Designing a minibinder for the ribosomal silencing factor RsfS

The binder covers a mixed surface on bacterial RsfS: strands bearing both hydrophobic and charged side chains, a largely nonpolar loop, and a helical stretch rich in leucine and aromatic residues. A 72-residue minibinder meets this surface with its second and third helices. All structures and effects on binding described here are computed, not measured.

Target sequence: MPVSTHDLLEAAVAGAAEKIGLNTTVLYCGELIDAFDALVIVSGRNDRQVRAIAEEIERLGQLQGRKTLREEGWSDGRWVALDYGDVIVHVFEEEAREYYDLEHLWSAAPTYRP

Starting binder sequence: SIEELKEEFEETVEEAKEAMENGGDEEEIQNLLRELFQLAFELYAAALRDGSESLPEIVEFIKEAVAEVENR

Predicted starting complex, target first:
Amino acid sequence: MPVSTHDLLEAAVAGAAEKIGLNTTVLYCGELIDAFDALVIVSGRNDRQVRAIAEEIERLGQLQGRKTLREEGWSDGRWVALDYGDVIVHVFEEEAREYYDLEHLWSAAPTYRP
Amino acid sequence: SIEELKEEFEETVEEAKEAMENGGDEEEIQNLLRELFQLAFELYAAALRDGSESLPEIVEFIKEAVAEVENR
Repeated sequence: MPVSTHDLLEAAVAGAAEKIGLNTTVLYCGELIDAFDALVIVSGRNDRQVRAIAEEIERLGQLQGRKTLREEGWSDGRWVALDYGDVIVHVFEEEAREYYDLEHLWSAAPTYRP
Repeated sequence: SIEELKEEFEETVEEAKEAMENGGDEEEIQNLLRELFQLAFELYAAALRDGSESLPEIVEFIKEAVAEVENR
């Protein structure tokens, strides 16, 4: 895994921690698909915290010169997705994370829980 | 395309369900399940990058179909 990808993963984990994100989980998907290397999934308690977590992750990514290719879900705040290309960050409100259960889809991926 | 991937995914779902219902070969069923999840990964990635369909919509579509196969 490239150094830049590893550094972005650390930034995402740190940003989630800074905003007291819940249950941060890293999924290493590179052996399952070629389109990206890793997912970061984290929960916020409400839409304001979800946005705050996603904003802090973006801020730290920008300090590394990293910008998203695409973003989704800011206005609703139940599920914000930040697509960096190599790393995809998903910030969910707690109930949305349980409902969509994205982790089940990727259950074969090696997992890290900081 | 997302539409082509959805069609292929749905065909694979039906093939898997039919094989399980008709007492199909275990190796055939496992191959269909591997294909199903690979298509699900590709659908997820396409929705993420294309933006023509929202992530919640495509993940809901995948989740419901996978549940039908896993619960049958």

Each design makes several replacements in the current lead, which is the best binder so far and initially the starting sequence. Replacements always refer to the binder, and the target's residues are marked as such.

1. What are p.Met20Ile, p.Phe37Tyr, p.Glu42Gln and p.Glu53Val likely to do to binding? Prediction: Likely enhance it. Tyr37 rests against target Leu105 as phenylalanine did, and adds a hydrogen bond to target His104. Position 42 still only grazes target Ile33, and positions 20 and 53 make no lasting contact. The new hydroxyl is a plausible source of the gain, though it is not tested alone. This design becomes the current lead.

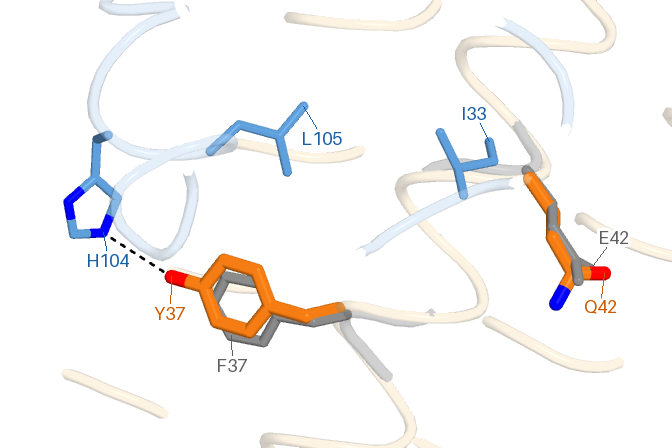
Replacements p.Phe37Tyr and p.Glu42Gln, with old side chains in gray, new ones in orange, and target Ile33, His104 and Leu105 in blue. Throughout, dashed lines are the polar contacts of just the one model drawn; some don't hold up in repeat predictions, and the text doesn't count them.

2. What do p.Arg49Met, p.Glu60Arg and p.Glu70Lys do to the interaction with the target? Prediction: They loosen it greatly. The binder can no longer be placed reliably, so its new contacts are unknown. In the current lead, Arg49 forms a salt bridge with target Asp83 and hydrogen bonds to the backbone of target Ala35 and Gly85, while Glu60 and Glu70 bond to target Tyr99 and His104, respectively. Removing one charge and reversing two probably disrupts this network. The lead stands.

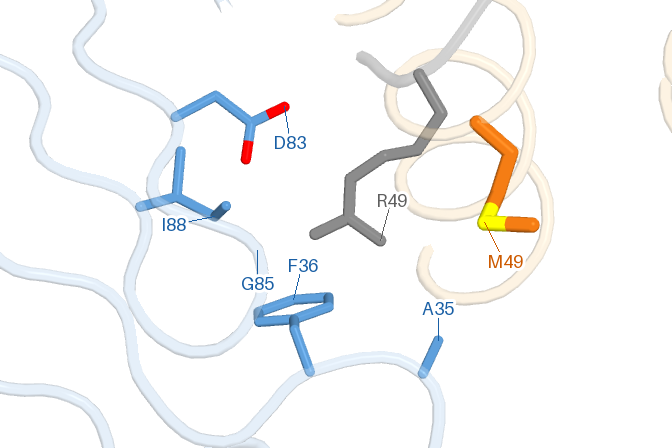
Replacement p.Arg49Met near target Ala35, Asp83 and Gly85.

3. Is the design with p.Leu55Ile and p.Glu70Leu worth pursuing for binding? Prediction: No, it is expected to bind far worse. Ile55 keeps the backbone hydrogen bond to target Glu72 but leaves target Trp79 for target Arg70. Leu70 cannot make glutamate's hydrogen bond to target His104, and Tyr44 loses its contact with target Leu102. Either the different branching at 55 or the lost polar group at 70 could be responsible. Neither is kept.

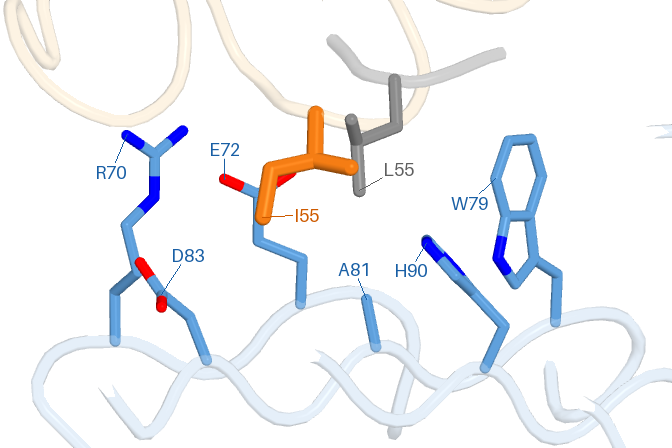
Replacement p.Leu55Ile beside target Arg70, Glu72 and Trp79.

4. Gain, loss or no change from p.Phe41Gln and p.Ala45Val? Prediction: Gain. Gln41 gives up phenylalanine's contacts with target Leu32 and Ile33, but stays against target Leu105 and Trp106 and hydrogen bonds to the backbone of that Leu105. Val45 settles onto target Ala35 and Phe36, which alanine hardly reached. The new bond and the fuller packing on the nonpolar loop may both help. This design becomes the current lead.

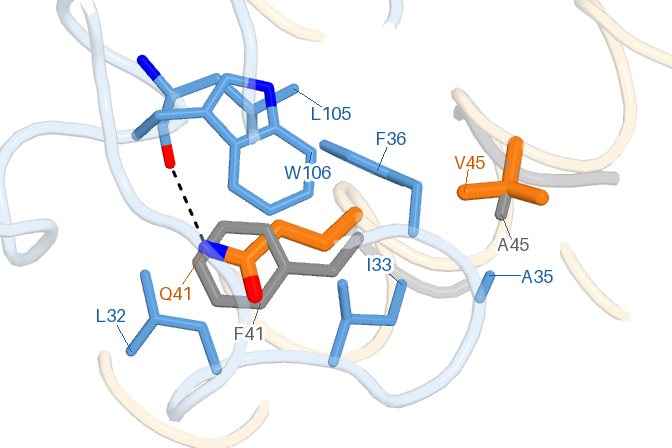
Replacements p.Phe41Gln and p.Ala45Val with target Ala35, Phe36, Leu105 and Trp106.

5. What are p.Ala40Phe, p.Tyr44Asn, p.Pro56Leu and p.Val59Trp likely to do to binding? Prediction: Likely diminish it severely. No dependable bound arrangement emerges. In the current lead, Tyr44 lies among target Phe36, His90, Leu102, Leu105 and Trp106 and hydrogen bonds to the histidine. Asparagine is probably too small and polar for that space, while larger residues at 40, 56 and 59 may crowd the interface. The lead is unchanged.

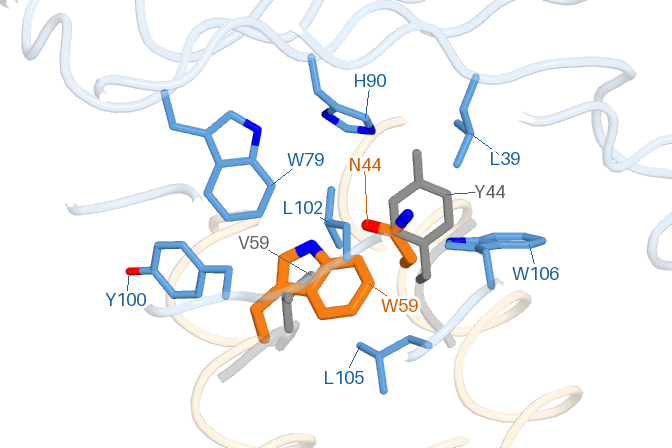
Replacements p.Tyr44Asn and p.Val59Trp among target Trp79, His90, Tyr100 and Leu102.

6. How do p.Tyr44Asn, p.Leu55Ile, p.Pro56Val and p.Lys63Phe affect the interaction? Prediction: They loosen it greatly. Asn44 hydrogen bonds to target Trp106 but no longer reaches target Phe36, His90 or Leu102. Ile55 again leaves target Trp79, Val56 loses target Tyr100, and Phe63 trades a hydrogen bond to the backbone of target Tyr99 for packing against that residue. Losing the ring at 44 is a likely cause, although the other replacements may contribute. None carries forward.

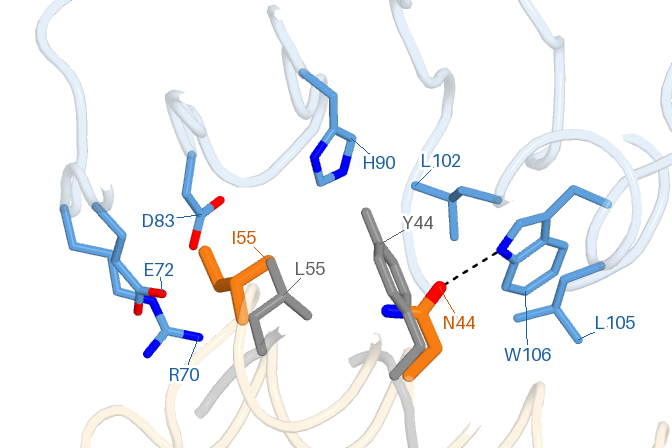
Replacements p.Tyr44Asn and p.Leu55Ile with target Arg70, Glu72, His90 and Trp106.

7. Is the design with p.Ser54Asp, p.Leu55Ile, p.Glu60Asp and p.Glu70Asp worth pursuing? Prediction: No, its modelled binding is weaker. Asp54 brings a negative charge close to target Glu72, which probably repels it. Asp60 keeps the hydrogen bond to target Tyr99 but loses contact with target Tyr100, and Asp70 seems too short to bond to target His104. Ile55 does stay on target Trp79 here. The current lead remains.

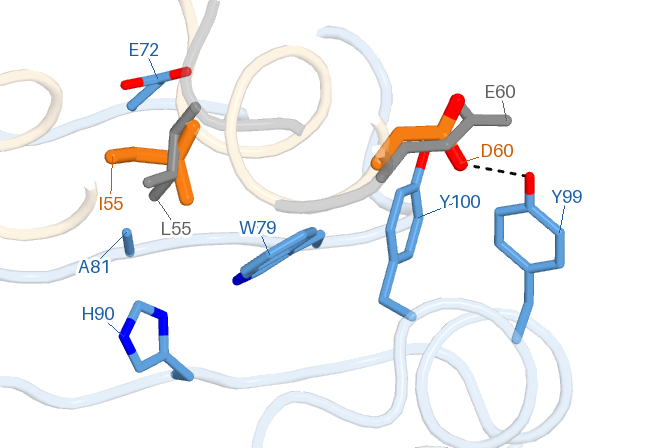
Replacements p.Leu55Ile and p.Glu60Asp near target Glu72, Trp79, Tyr99 and Tyr100.

8. Gain, loss or no change from p.Leu48Ser, p.Arg49Pro and p.Pro56Ile? Prediction: A large loss. Ser48 hydrogen bonds to target Asp83 but gives up leucine's packing against target Ile88. Pro49 loses arginine's salt bridge and hydrogen bonds, and may also distort the second helix. Ile56 keeps target Trp79 while exchanging target Tyr100 for Glu72. The whole binder shifts, and its new hydrogen bonds apparently do not compensate. The design is set aside.

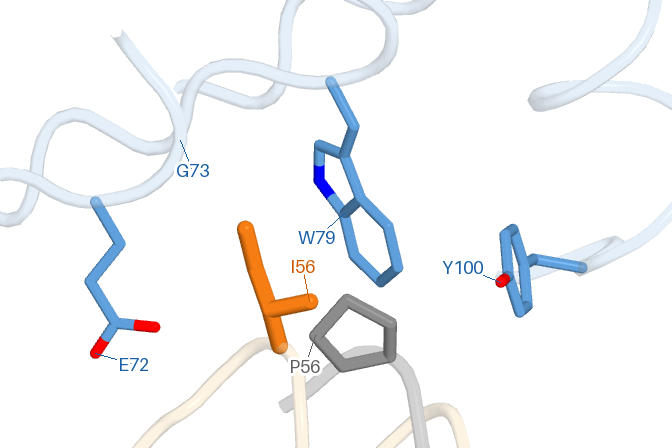
Replacement p.Pro56Ile beside target Glu72, Trp79 and Tyr100.

9. What are p.Gln41Ile, p.Leu55Met and p.Val66Ser likely to do to binding? Prediction: Likely diminish it. Ile41 reaches target Ile33, but its side chain cannot hydrogen bond to the backbone of target Leu105. Tyr37 now bonds to that backbone and releases target His104. Met55 adds packing against target Glu72 and His90, while position 66 stays out of regular contact. The rearranged hydrogen bonds may cost more than the extra packing returns. The current lead stays.

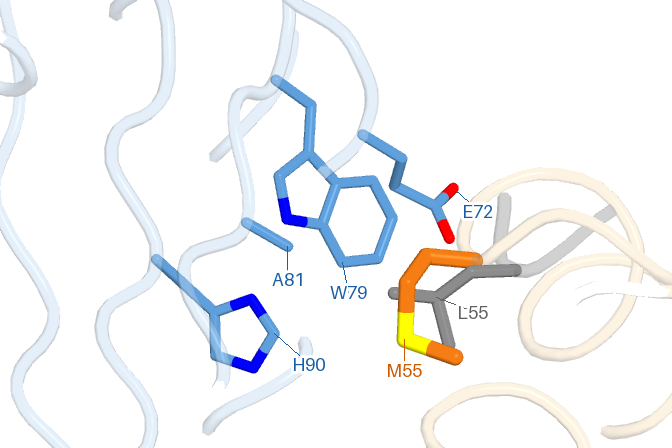
Replacement p.Leu55Met with target Glu72, Trp79, Ala81 and His90.

10. What do p.Arg49Val and p.Gly51Tyr do to the interaction? Prediction: They loosen it greatly. Val49 has no lasting hold on the target, so the links to target Asp83, Ala35 and Gly85 disappear. Tyr51, in the binder's loop, lies against target Arg70 and hydrogen bonds to the backbone of target Leu69. The missing arginine is the likeliest explanation, though replacing a flexible glycine could also strain the loop. Both replacements are dropped.

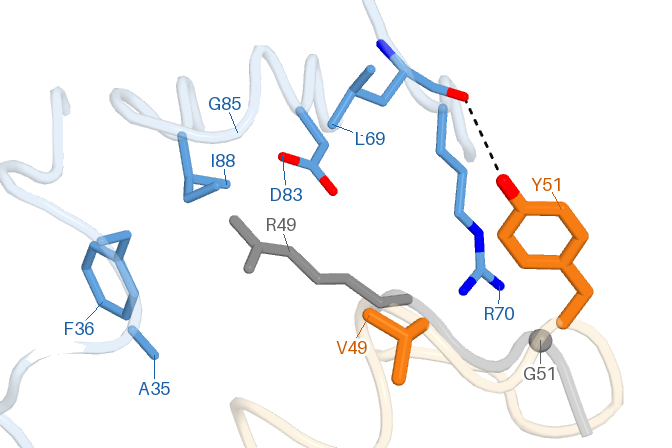
Replacements p.Arg49Val and p.Gly51Tyr near target Ala35, Leu69, Arg70 and Asp83.

11. Is the design with p.Ala40Ile, p.Gln41Tyr and p.Lys63Tyr worth pursuing? Prediction: No, it is expected to bind worse. Ile40 gains contact with target Leu105, while Tyr41 loses that residue and its backbone hydrogen bond, leaning on target Leu32 and Ile33 instead. Tyr63 bonds to the target backbone at Asp101 rather than Tyr99 and touches target His104 and Leu105. Tyr37 and Tyr44 both lose target Leu105, suggesting that the added bulk displaces existing contacts. The current lead holds.

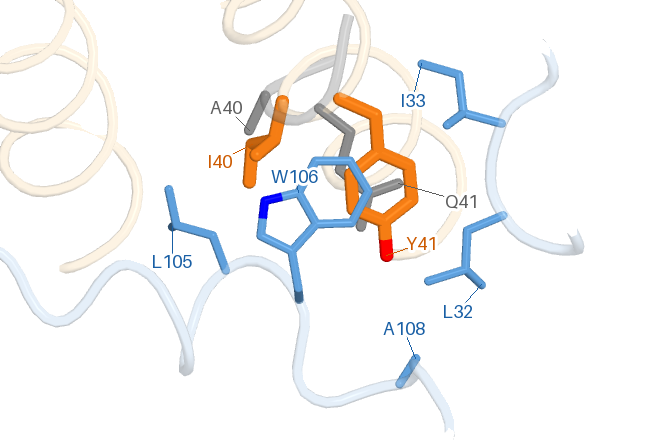
Replacements p.Gln41Tyr and p.Ala40Ile with target Leu32, Ile33, Leu105 and Trp106.

12. Gain, loss or no change from p.Arg34Asn and p.Ala67Glu? Prediction: Essentially no change. Position 34 in the second helix and position 67 in the third have no persistent contact with the target before or after, which probably explains why altered charge is tolerated. The current lead is retained.

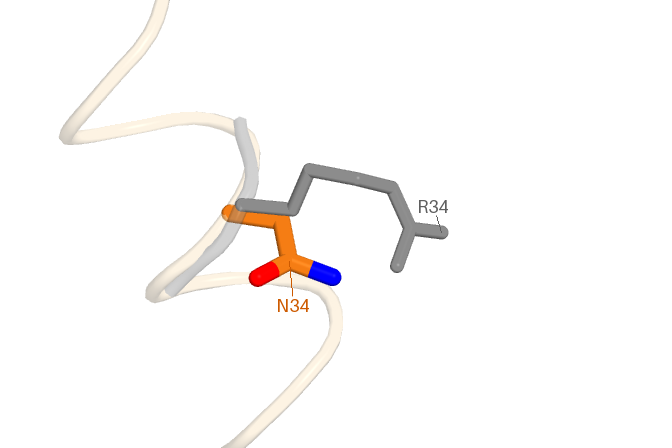
Replacement p.Arg34Asn, with no target residue near enough to be drawn.

13. What are p.Gln41Tyr, p.Ser54Asp, p.Leu55Val and p.Glu60Asp likely to do to binding? Prediction: Likely diminish it sharply. Tyr41 keeps the hydrogen bond to the backbone of target Leu105 here, and Asp54 makes no stable contact. Val55 loses the backbone hydrogen bond to target Glu72, and Asp60 loses target Tyr100. Elsewhere, the bonds from Tyr37 to target His104 and from Leu48 to target Arg70 disappear. These scattered losses may add up, and the design is not kept.

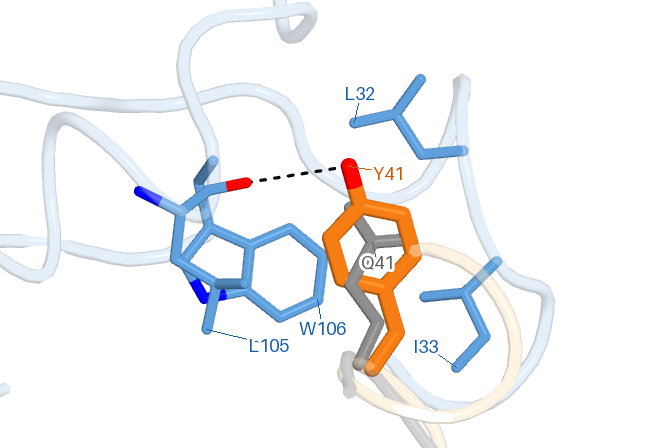
Replacement p.Gln41Tyr beside target Leu32, Leu105 and Trp106.

14. How do p.Ser1Met, p.Gln41Arg, p.Ile58Val and p.Ala67Glu affect the interaction? Prediction: Not notably; the interaction holds. Like glutamine, Arg41 hydrogen bonds to the backbone of target Leu105 and lies against target Leu105 and Trp106, so it appears to fill the same role. It also reaches target Leu32. The other three positions do not engage the target steadily. The current lead stays.

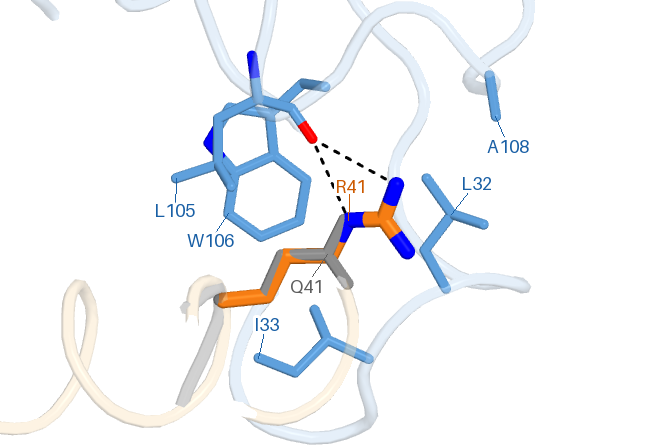
Replacement p.Gln41Arg beside target Leu32, Leu105 and Trp106.

15. Is the design with p.Phe9Leu, p.Gln41His and p.Val66Ile worth pursuing? Prediction: Yes, it is expected to bind better. His41 preserves glutamine's packing and its bond to the backbone of target Leu105, and adds contact with target Leu32. Ile66 brushes target His104 and Leu105, nearby Ile62 now rests on target Leu105, and Leu9 stays off the interface. Arg41 makes the same contacts in a design with no gain, so histidine's compact shape or closer packing of the third helix may matter. This design becomes the current lead.

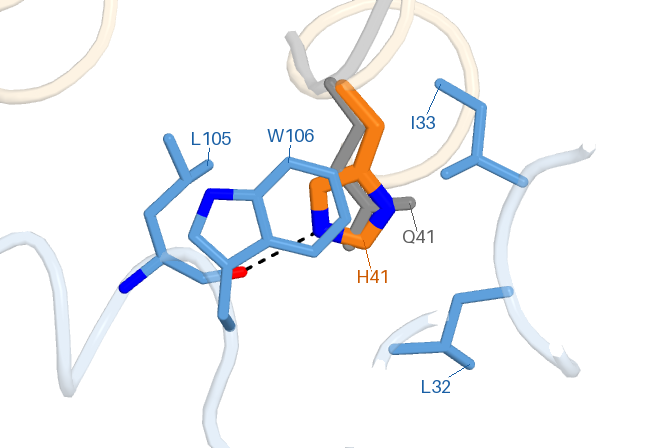
Replacement p.Gln41His beside target Leu32, Leu105 and Trp106.

16. Gain, loss or no change from p.Tyr37His, p.His41Tyr and p.Pro56Met? Prediction: Loss. His37 loses the hydrogen bond to target His104 and scarcely reaches target Leu105. Tyr41 keeps histidine's packing partners but not its bond to the target backbone, while Met56 touches target Trp79 and Tyr100 as proline did. A poorer fit around target Leu105 is a reasonable explanation. The current lead is unchanged.

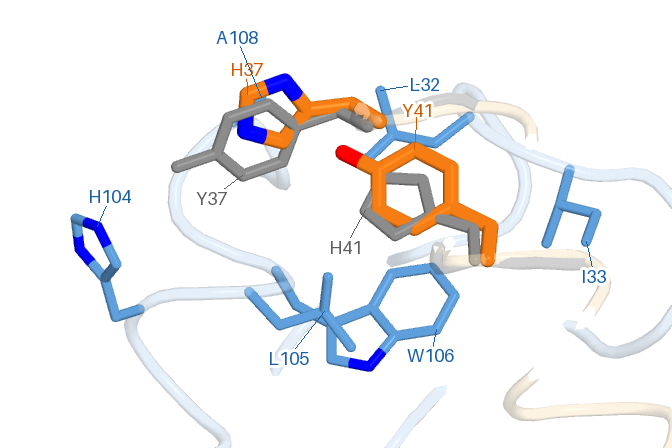
Replacements p.His41Tyr and p.Tyr37His with target Leu32, His104, Leu105 and Trp106.

17. What are p.Tyr37Trp and p.Glu60Leu likely to do to binding? Prediction: Likely next to nothing. Trp37 lies against target His104 and Leu105, and Leu60 against target Tyr99 and Tyr100, but each loses its predecessor's hydrogen bond. Those bonds seem dispensable when nonpolar packing takes their place, although opposing effects could also cancel. Neither replacement is adopted.

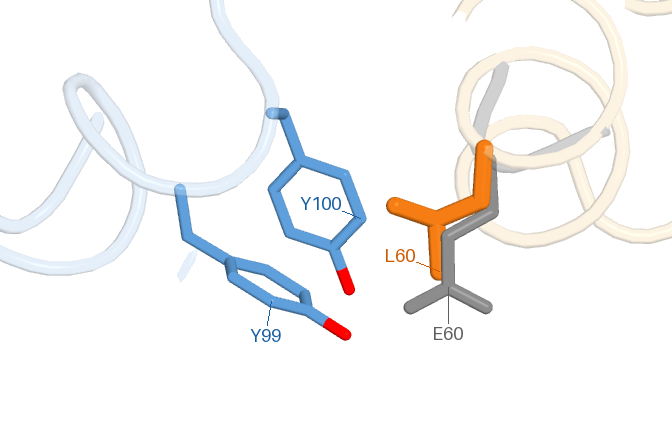
Replacement p.Glu60Leu near target Tyr99 and Tyr100.

18. What do p.Gln42Gly, p.Asp50Trp and p.Pro56Trp do to the interaction? Prediction: They loosen it. Positions 42 and 50 still only skim target Ile33 and Arg70, respectively. Trp56 keeps target Trp79 and Tyr100 and adds target Asp76. The contacts do not explain the loss, though glycine may destabilize the second helix and removing proline may relax the start of the third. The current lead stands.

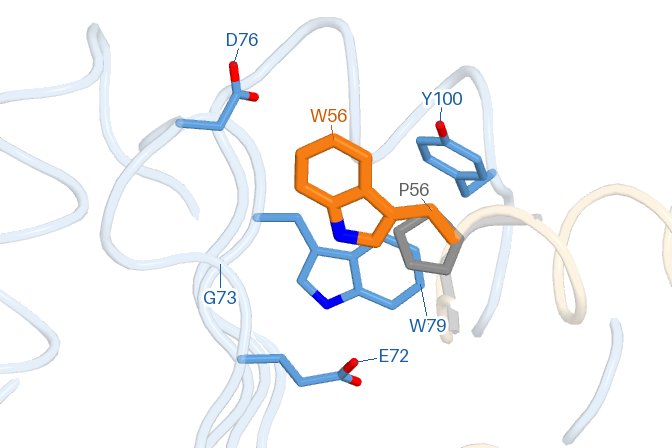
Replacement p.Pro56Trp with target Asp76, Trp79 and Tyr100.

The best overall is design 15, which has a confidently modelled interface and is predicted to bind far better than the starting binder. Relative to the start, it carries p.Phe9Leu, p.Met20Ile, p.Phe37Tyr, p.Phe41His, p.Glu42Gln, p.Ala45Val, p.Glu53Val and p.Val66Ile.

Final binder sequence: SIEELKEELEETVEEAKEAIENGGDEEEIQNLLRELYQLAHQLYVAALRDGSVSLPEIVEFIKEAIAEVENR

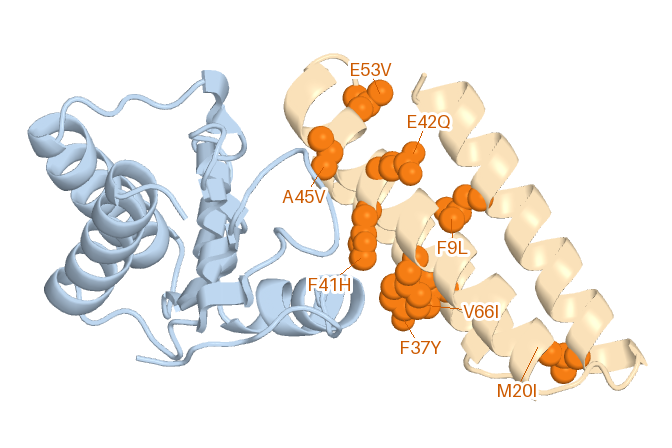
The final complex, with the target in pale blue, the binder in pale orange, and side chains that differ from the start as orange spheres.

What does RsfS want from a binder? On the second helix, the predictions favor tyrosine at 44, filling a hydrophobic site while bonding to target His90, and arginine at 49, pairing with target Asp83 and the nearby backbone. Valine at 45 and leucine at 48 supply nonpolar packing between them. Position 37 suits a large aromatic residue that reaches target His104 and Leu105. Position 41 suits histidine, glutamine or arginine, which combine packing with a hydrogen bond to the backbone of target Leu105.

On the third helix, the predictions favor Leu55, Pro56 and Val59 against target Trp79, with Lys63 and Glu70 hydrogen bonding to the target's helical stretch. Position 60 accepts glutamate or leucine, both of which reach target Tyr99 and Tyr100.

The predictions argue against replacing Tyr44, Arg49, Leu55 or Pro56, shortening the acids at 60 and 70, placing an acid next to target Glu72, or using tyrosine or isoleucine at 41. Because every design changes several residues together, these preferences are inferences from combinations, and none is established for a single replacement.